Q: The target is a tail fiber assembly protein from Pseudomonas.

Target sequence: MMKYFKSPDGEVYAYEADGSQDEWILTNLVPMTESEVETHLNPPRDVLADQSTKLRGFIQLAAEQKLALTSRISTLNDAIDLEMATPEELEELPVRTDQLKQWKTYAVLLGRVTGQPGWPPEVEWPTQPTTGIDLSVSVTSPEAA

Starting minibinder: SDFSKYSKKELLIHLKSGMKQIEIRKEKLRTSKLSEGERKKLKKMIKEMTEYMEELIEYLLNN

A model of the two together, with the target as the first chain:
């Protein structure tokens, strides 16, 4: 294990344990305690940060699906209003309407995740819908991840 | 030096720390009013630290 020191602003510095680098030790540094070294080398998992990041990703996906589905439904309704709808478009409208309901339900449940008794370590994630708009075609390349 | 006695995590922390320490001393050499003896000692330390960090980088690239 190396020797660890910290500056007054909390920056960590490391030196070889055998004393060969002791003249390199900056004069403003304080030796870190064994506990401080352990925490620096093995920081605790930040469960709140991890789960919050996951939740934000799901909320963003739900928002994108709701927007895309709302836009497609609006176009289908315009086609009907203009007497331009194809048989395929007439059949598509109830499918997209149901998909939008599923994504709205998912978004509502995502909004309640932080209120669960197990939040943040033990989350019951709502089931994500498996259907919707193919968001990869909303860019110029279908390879978008 | 025998880097194999340290974990890779410790060696990466040491690399980051060492590069920062070199930069601090280079800045001191550029900006501080130093005697000729102090300048010579500081230049020697920068050289030794740089050579050491080059050895560490080589070890990390091969392991």
């Amino acid at each position: 294990m190396m020797k660890y020191f910290k500056s007054p602003d909390g920056e960590v510095y490391a030196y070889e344990a055998d004393g060969s680098q002791d003249e390199w030790i900056l004069t403003n540094l304080v030796p870190m305690t064994e506990s401080e070294v352990e925490t620096h080398l093995n920081p605790p998992r930040d469960v709140l940060a991890d789960q919050s990041t996951k939740l934000r990703g799901f909320i963003q996906l739900a928002a994108e699906q709701k927007l895309a589905l709302t836009s497609r439904i609006s176009t289908l309704n315009d086609a009907i209003d203009l007497e331009m709808a194809t048989p395929e478009e007439l059949e598509e409208l109830p499918v997209r309407t149901d998909q939008l309901k599923q994504w709205k339900t998912y978004a509502v449940l995502l909004g309640r995740v932080t209120g669960q008794p197990g939040w943040p370590p033990e989350v019951e994630w709502p089931t994500q819908p498996t259907t919707g708009i193919d968001l990869s075609v909303s860019v110029t390349s279908p390879e978008a991840a | 030096s025998d880097f194999s006695k340290y974990s890779k995590k410790e060696l990466l922390i040491h690399l980051k720390s060492g590069m920062k320490q070199i930069e601090i001393r280079k800045e001191k050499l550029r900006t501080s009013k130093l005697s000729e003896g102090e300048r010579k000692k500081l230049k020697k330390m920068i050289k030794e630290m740089t050579e050491y960090m080059e050895e560490l980088i080589e070890y990390l690239l091969n392991n």

A: Every structure and every effect on binding described here is computed, not measured.

Q: The first round swaps M49->G in the binder's second helix. What happens?

A: Predicted binding is essentially unchanged. Methionine lies against the target's W24, which glycine hardly reaches. The binder's M45 and Y52 also touch that ring, which may explain why the loss is tolerated. The starting design remains the parent, the best so far and the base for the next swap.

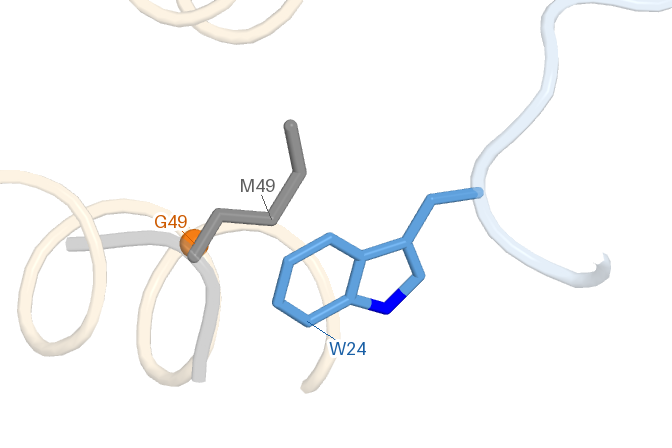
M49->G beside the target's W24, with the old side chain in gray, the new one in orange and target residues in blue. In every panel, a dashed line is a polar contact in that particular model; the discussion ignores those that don't recur across predictions.

Q: What about H14->I, Q21->R and L56->I together?

A: The design is far less likely to bind, by the model. It has no reliable placement on the target, so its new contacts are unknown. In the parent, H14 touches the target's M2, A14 and Y15 and hydrogen-bonds to the A14 backbone, while the binder's Q21 bonds to the target's Y15. L56 has no lasting contact. Disturbing the polar pairings is a plausible cause, but no single swap can be blamed.

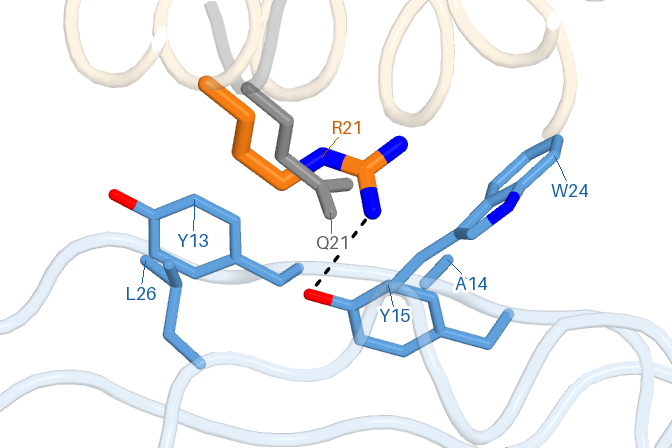
Q21->R with the target's Y13, A14, Y15, W24 and L26.

Q: And Y6->F, in the binder's opening loop?

A: Predicted affinity falls. Tyrosine rests against the target's M1, M2 and E16 and hydrogen-bonds to E16 and the backbone of A17. Phenylalanine, lacking the hydroxyl, keeps only the methionine contacts. The binder's E10 also loses its bonds to the target's M2 backbone and Y4, so the hydroxyl probably helps seat this whole end of the binder.

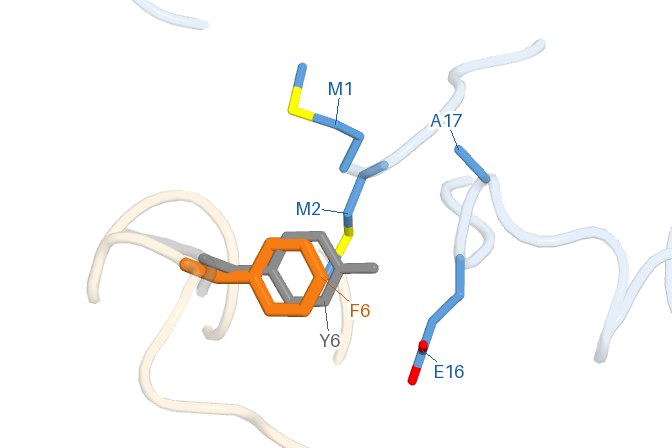
Y6->F with the target's M1, M2, E16 and A17.

Q: How do E10->D, L11->M and I24->L fare, all in the first helix?

A: Predicted binding is greatly reduced. The model cannot settle on a bound arrangement. In the parent, E10 bonds to the target's M2 backbone and Y4, L11 grazes M2, and I24 lies against the target's Y13 and L26. Aspartate keeps the charge of glutamate but may be too short for those bonds, although the accompanying swaps leave that uncertain.

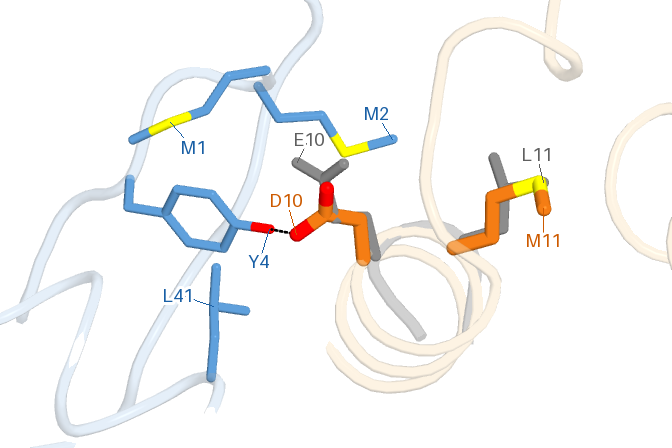
E10->D and L11->M with the target's M1, M2, Y4 and L41.

Q: What does E10->L do alone?

A: It is predicted to be severely damaging. Glutamate touches the target's M1 and accepts hydrogen bonds from the M2 backbone and Y4. Leucine's side chain cannot form such bonds and only brushes the target's Y4 and L41. The binder's Y6 also shifts a backbone bond from the target's A17 to M1. This site appears to need a polar group, even with hydrophobic residues around it.

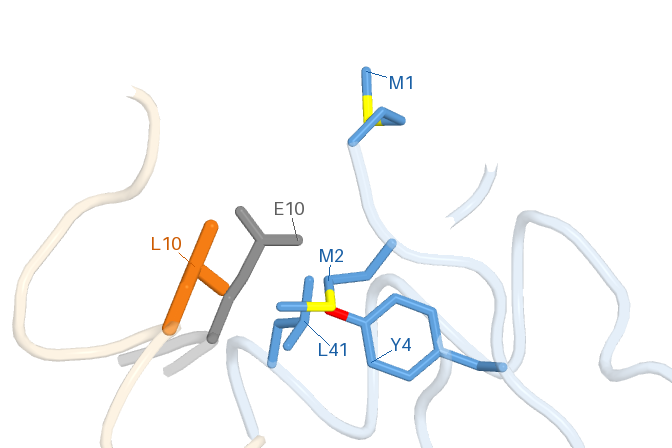
E10->L with the target's M1, M2, Y4 and L41.

Q: Next is R25->L, further along the first helix. What comes of it?

A: Predicted affinity rises, and this becomes the parent. Arginine bonds to the backbone of the target's W24 and leans on L26, whereas leucine only skims L26. However, the binder's Q21 now takes over the W24 backbone bond and meets L26, giving up its packing against the target's Y13 and Y15. The binder's H14 also gains a bond to the target's Q21. The benefit may come from this rearrangement, since leucine itself touches so little.

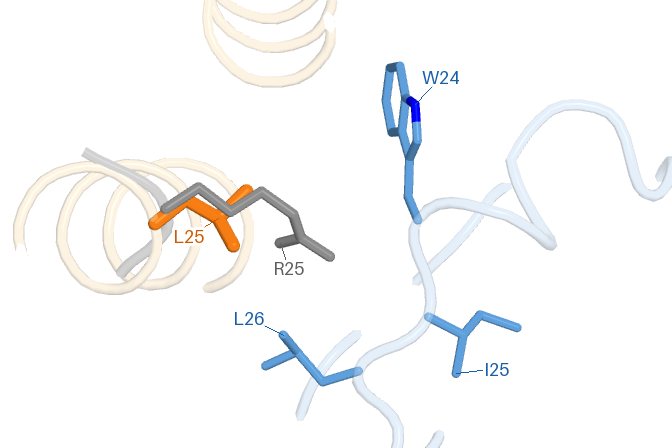
R25->L with the target's W24, I25 and L26.

Q: With L25 in place, what follows from Y52->H in the second helix?

A: The design is more likely to bind, by the model, so H52 is carried forward too. Tyrosine touches the target's E16, Q21 and W24, with hydrogen bonds to E16 and Q21. Histidine keeps the Q21 bond and the W24 contact but lets go of E16. Elsewhere, the binder's I13 meets the target's Y4, and H14 loses its new bond to the target's Q21. A smaller polar ring may fit more comfortably, though the contacts do not clearly explain the gain.

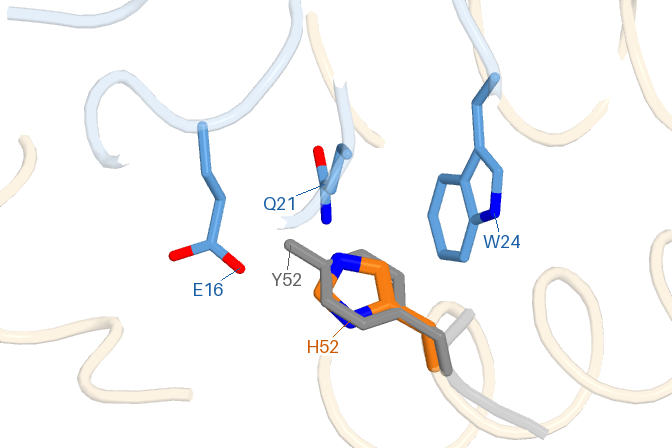
Y52->H with the target's E16, Q21 and W24.

Q: What about S17->N, in the middle of the first helix?

A: Predicted affinity drops sharply. Serine sits against the target's Y13 and bonds to the backbone of A14, in a strand. Asparagine still touches Y13 but bonds to the backbone of V12 instead, and the binder's Y6 loses its bond to the target's A17. The larger side chain probably upsets the close fit between helix and strand.

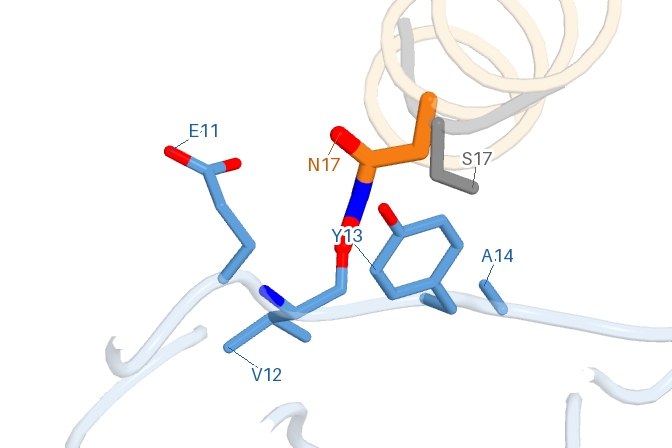
S17->N with the target's E11, V12, Y13 and A14.

Q: And K5->R, in the opening loop?

A: Predicted binding stays about the same, and the parent stands. Lysine has only glancing contact with the target's E16 and D18, and arginine only with D18. Neither forms a salt bridge here, despite the acids nearby.

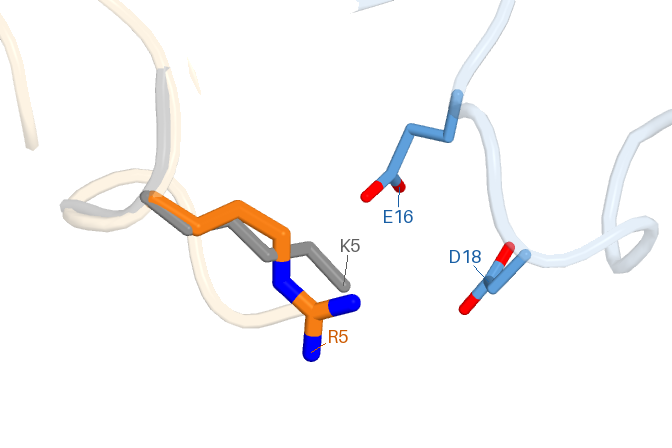
K5->R near the target's E16 and D18.

Q: How does H14->Y fare?

A: By the model, binding becomes much less likely. Both rings touch the target's M2 and A14. Tyrosine also reaches the target's E16 and Q21 and bonds to the latter, but it forfeits histidine's bond to the A14 backbone. The binder's Q21 loses its bond to the target's W24 backbone as well. The wider contact apparently cannot replace a compact ring that pairs with the strand.

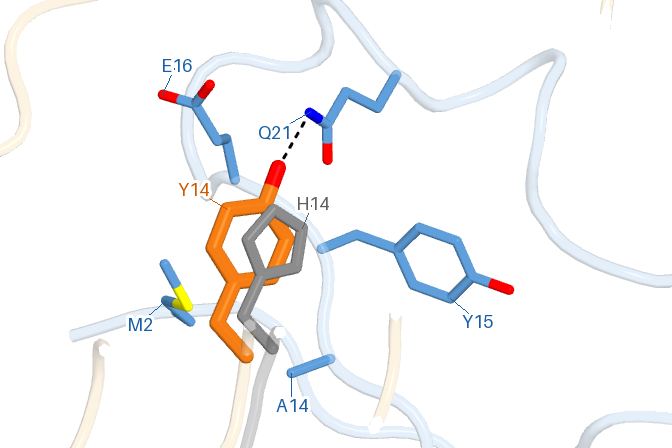
H14->Y with the target's M2, A14, Y15, E16 and Q21.

Q: What happens with Q21->F on the binder?

A: Predicted binding is heavily reduced. Glutamine bonds to the target's Y15 and W24 backbone while touching L26. Phenylalanine lies against W24 and L26 but offers no side-chain hydrogen bonds. The binder's K16 gains a salt bridge to the target's E11, while Y6 loses its bond to the target's A17. The amide, able to both donate and accept, seems to matter more than added hydrophobic surface.

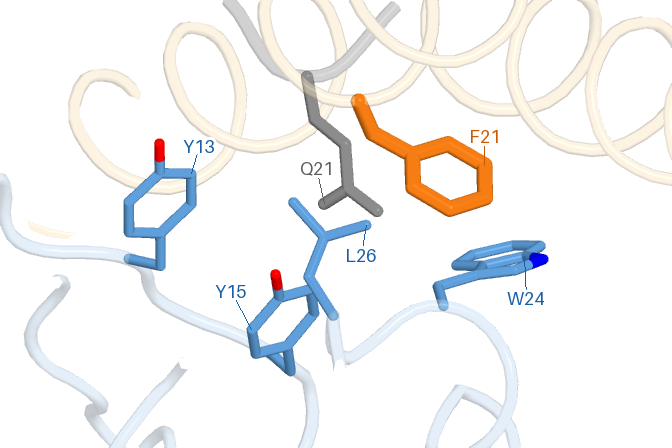
Q21->F with the target's Y13, Y15, W24 and L26.

Q: The next round combines K5->E, Y6->F and E48->R. What is the result?

A: The combination is predicted to be very damaging. R48 forms a salt bridge with the target's E23, where glutamate only brushed the target's W24. But E5 makes no lasting contact, and F6 again lacks the bonds to the target's E16 and A17. The binder's E10 also loses its bond to the target's M2 backbone. Y6->F was unfavorable alone and probably contributes, though the effects of the other swaps cannot be separated.

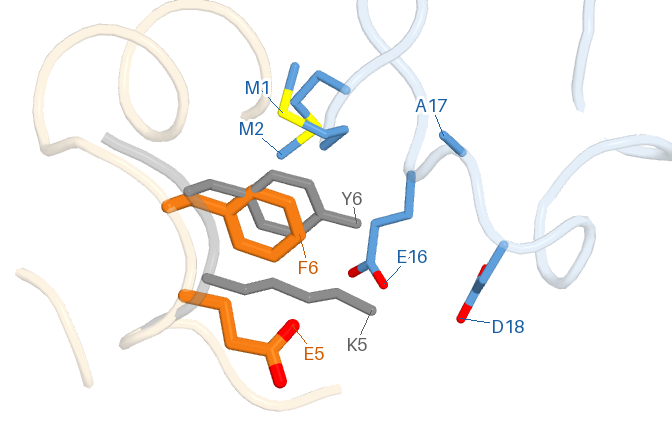
Y6->F and K5->E with the target's M1, M2, E16, A17 and D18.

Q: What about L12->E, I13->V and M45->I?

A: Predicted binding is improved, and all three enter the parent. Position 12 has no consistent target contact before or after. Valine at 13 meets the target's H40, where isoleucine met Y4, and I45 lies against the target's W24 as methionine did. The binder's E10 adds contact with the target's L41, and E48 with W24. Slightly closer seating could explain the gain, but the credit belongs to the set.

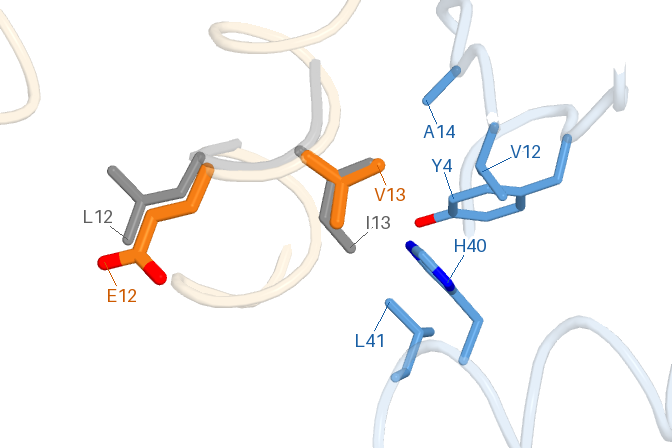
I13->V and L12->E with the target's Y4, V12, A14, H40 and L41.

Q: On that parent, what does K5->S do?

A: It is predicted to be tolerated, with no real gain, so lysine stays. Serine gives up only a faint contact with the target's E16. Together with the arginine result, this suggests that position 5 contributes little.

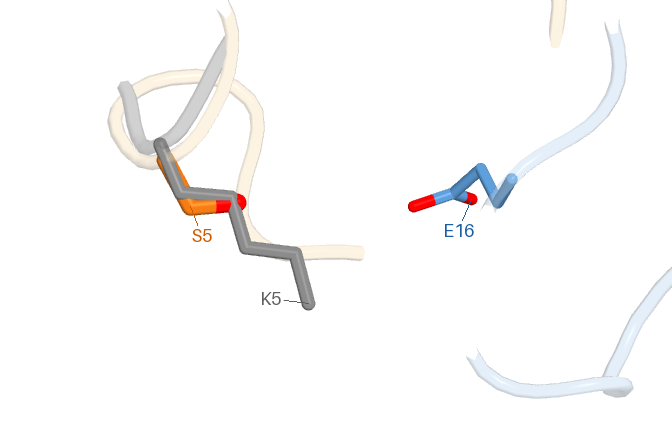
K5->S near the target's E16.

Q: And E10->I, Q21->E and M49->R together?

A: Predicted affinity falls steeply. I10 touches the target's M2 and L41 but lacks glutamate's bonds to the M2 backbone and Y4. E21 keeps the bond to the target's Y15 but loses the one to the W24 backbone, plausibly because a carboxylate cannot donate a hydrogen. R49 lies against the target's W24, like methionine. The change at position 10 echoes E10->L, although this round cannot apportion the loss.

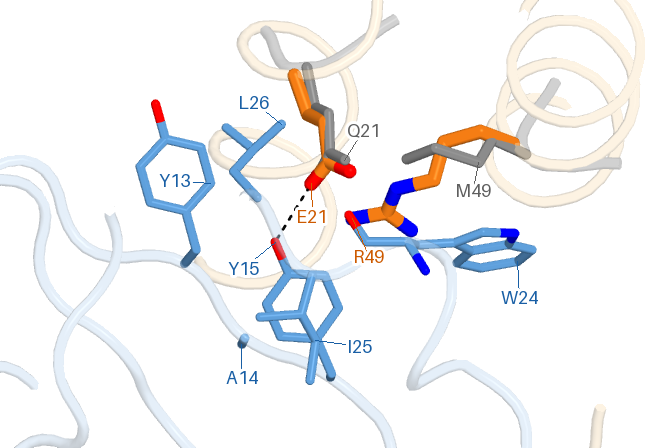
Q21->E and M49->R with the target's Y13, A14, Y15, W24, I25 and L26.

Q: What follows from L11->F?

A: The design is less likely to bind, by the model. Leucine just reaches the target's M2, while phenylalanine finds no regular partner. The binder's Y6 loses its bond to the target's A17, and V13 gains contact with the target's Y4. The bulky ring may nudge the neighboring loop, but the direct contacts explain little.

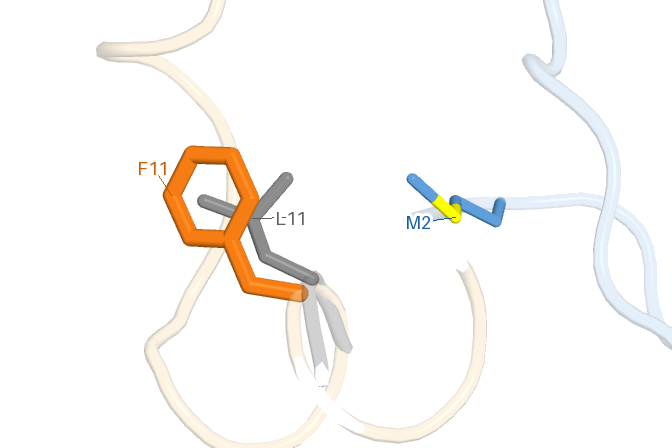
L11->F near the target's M2.

Q: How do L25->R, E48->D and H52->Y fare?

A: Predicted binding is reduced. R25 reclaims the bond to the target's W24 backbone from the binder's Q21, and Y52 again reaches the target's E16. D48 is no longer close to the like-charged E23 of the target, but it hardly touches W24, and the binder's I45 loses that ring too. Two of these swaps undo earlier predicted gains, which fits the decline, though the part played by D48 is unresolved.

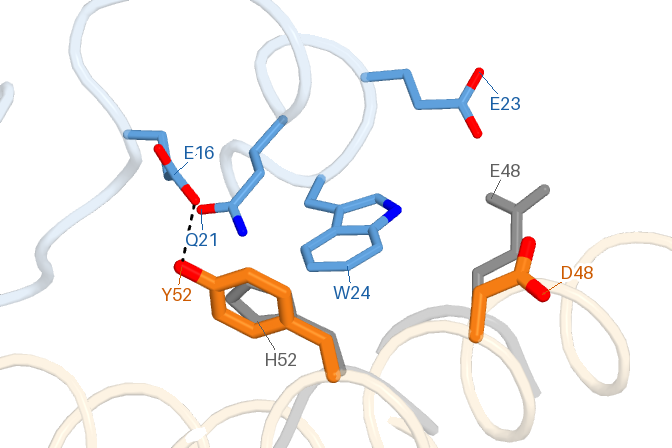
H52->Y and E48->D with the target's E16, Q21, E23 and W24.

Q: Which design comes out best overall?

A: The current parent, carrying L12->E, I13->V, R25->L, M45->I and Y52->H. It is far more likely to bind than the starting design, by the model, and its interface is predicted with confidence.

Final sequence: SDFSKYSKKELEVHLKSGMKQIEILKEKLRTSKLSEGERKKLKKIIKEMTEHMEELIEYLLNN

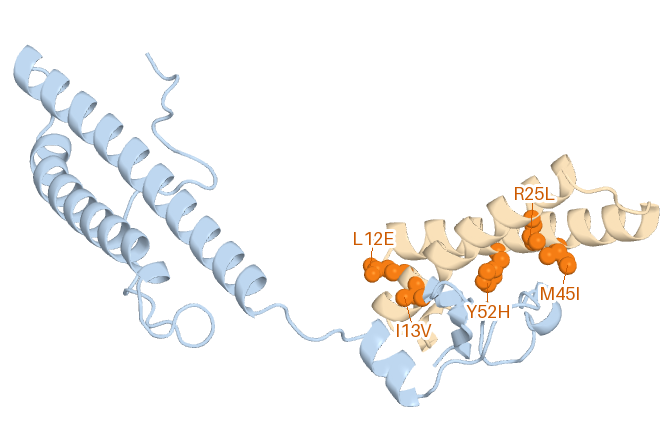
The final complex, with the target in pale blue, the binder in pale orange and side chains that differ from the start as orange spheres.

Q: What does this target want from a binder?

A: The predictions favor well-placed polar side chains, many reaching the target's backbone. These are tyrosine at binder position 6 for the target's E16 and A17, glutamate at 10 for M2 and Y4, histidine at 14 and a small serine at 17 for A14, and glutamine at 21 for Y15 and W24. The binder's S1, K9 and K20 also bond to the target's E16, L41 and E11 respectively, but are never varied.

Around that core, the model prefers leucine to arginine at 25 and histidine to tyrosine at 52, with E12, V13 and I45 favored as a set. The second helix covers the target's W24, yet position 49 tolerates glycine, and position 5 accepts arginine or serine.

The predictions argue against removing the hydroxyl at 6, making 10 or 21 hydrophobic, and adding bulk at 11, 14 or 17. Extra contact or a new salt bridge does not appear to make up for losing the core hydrogen bonds.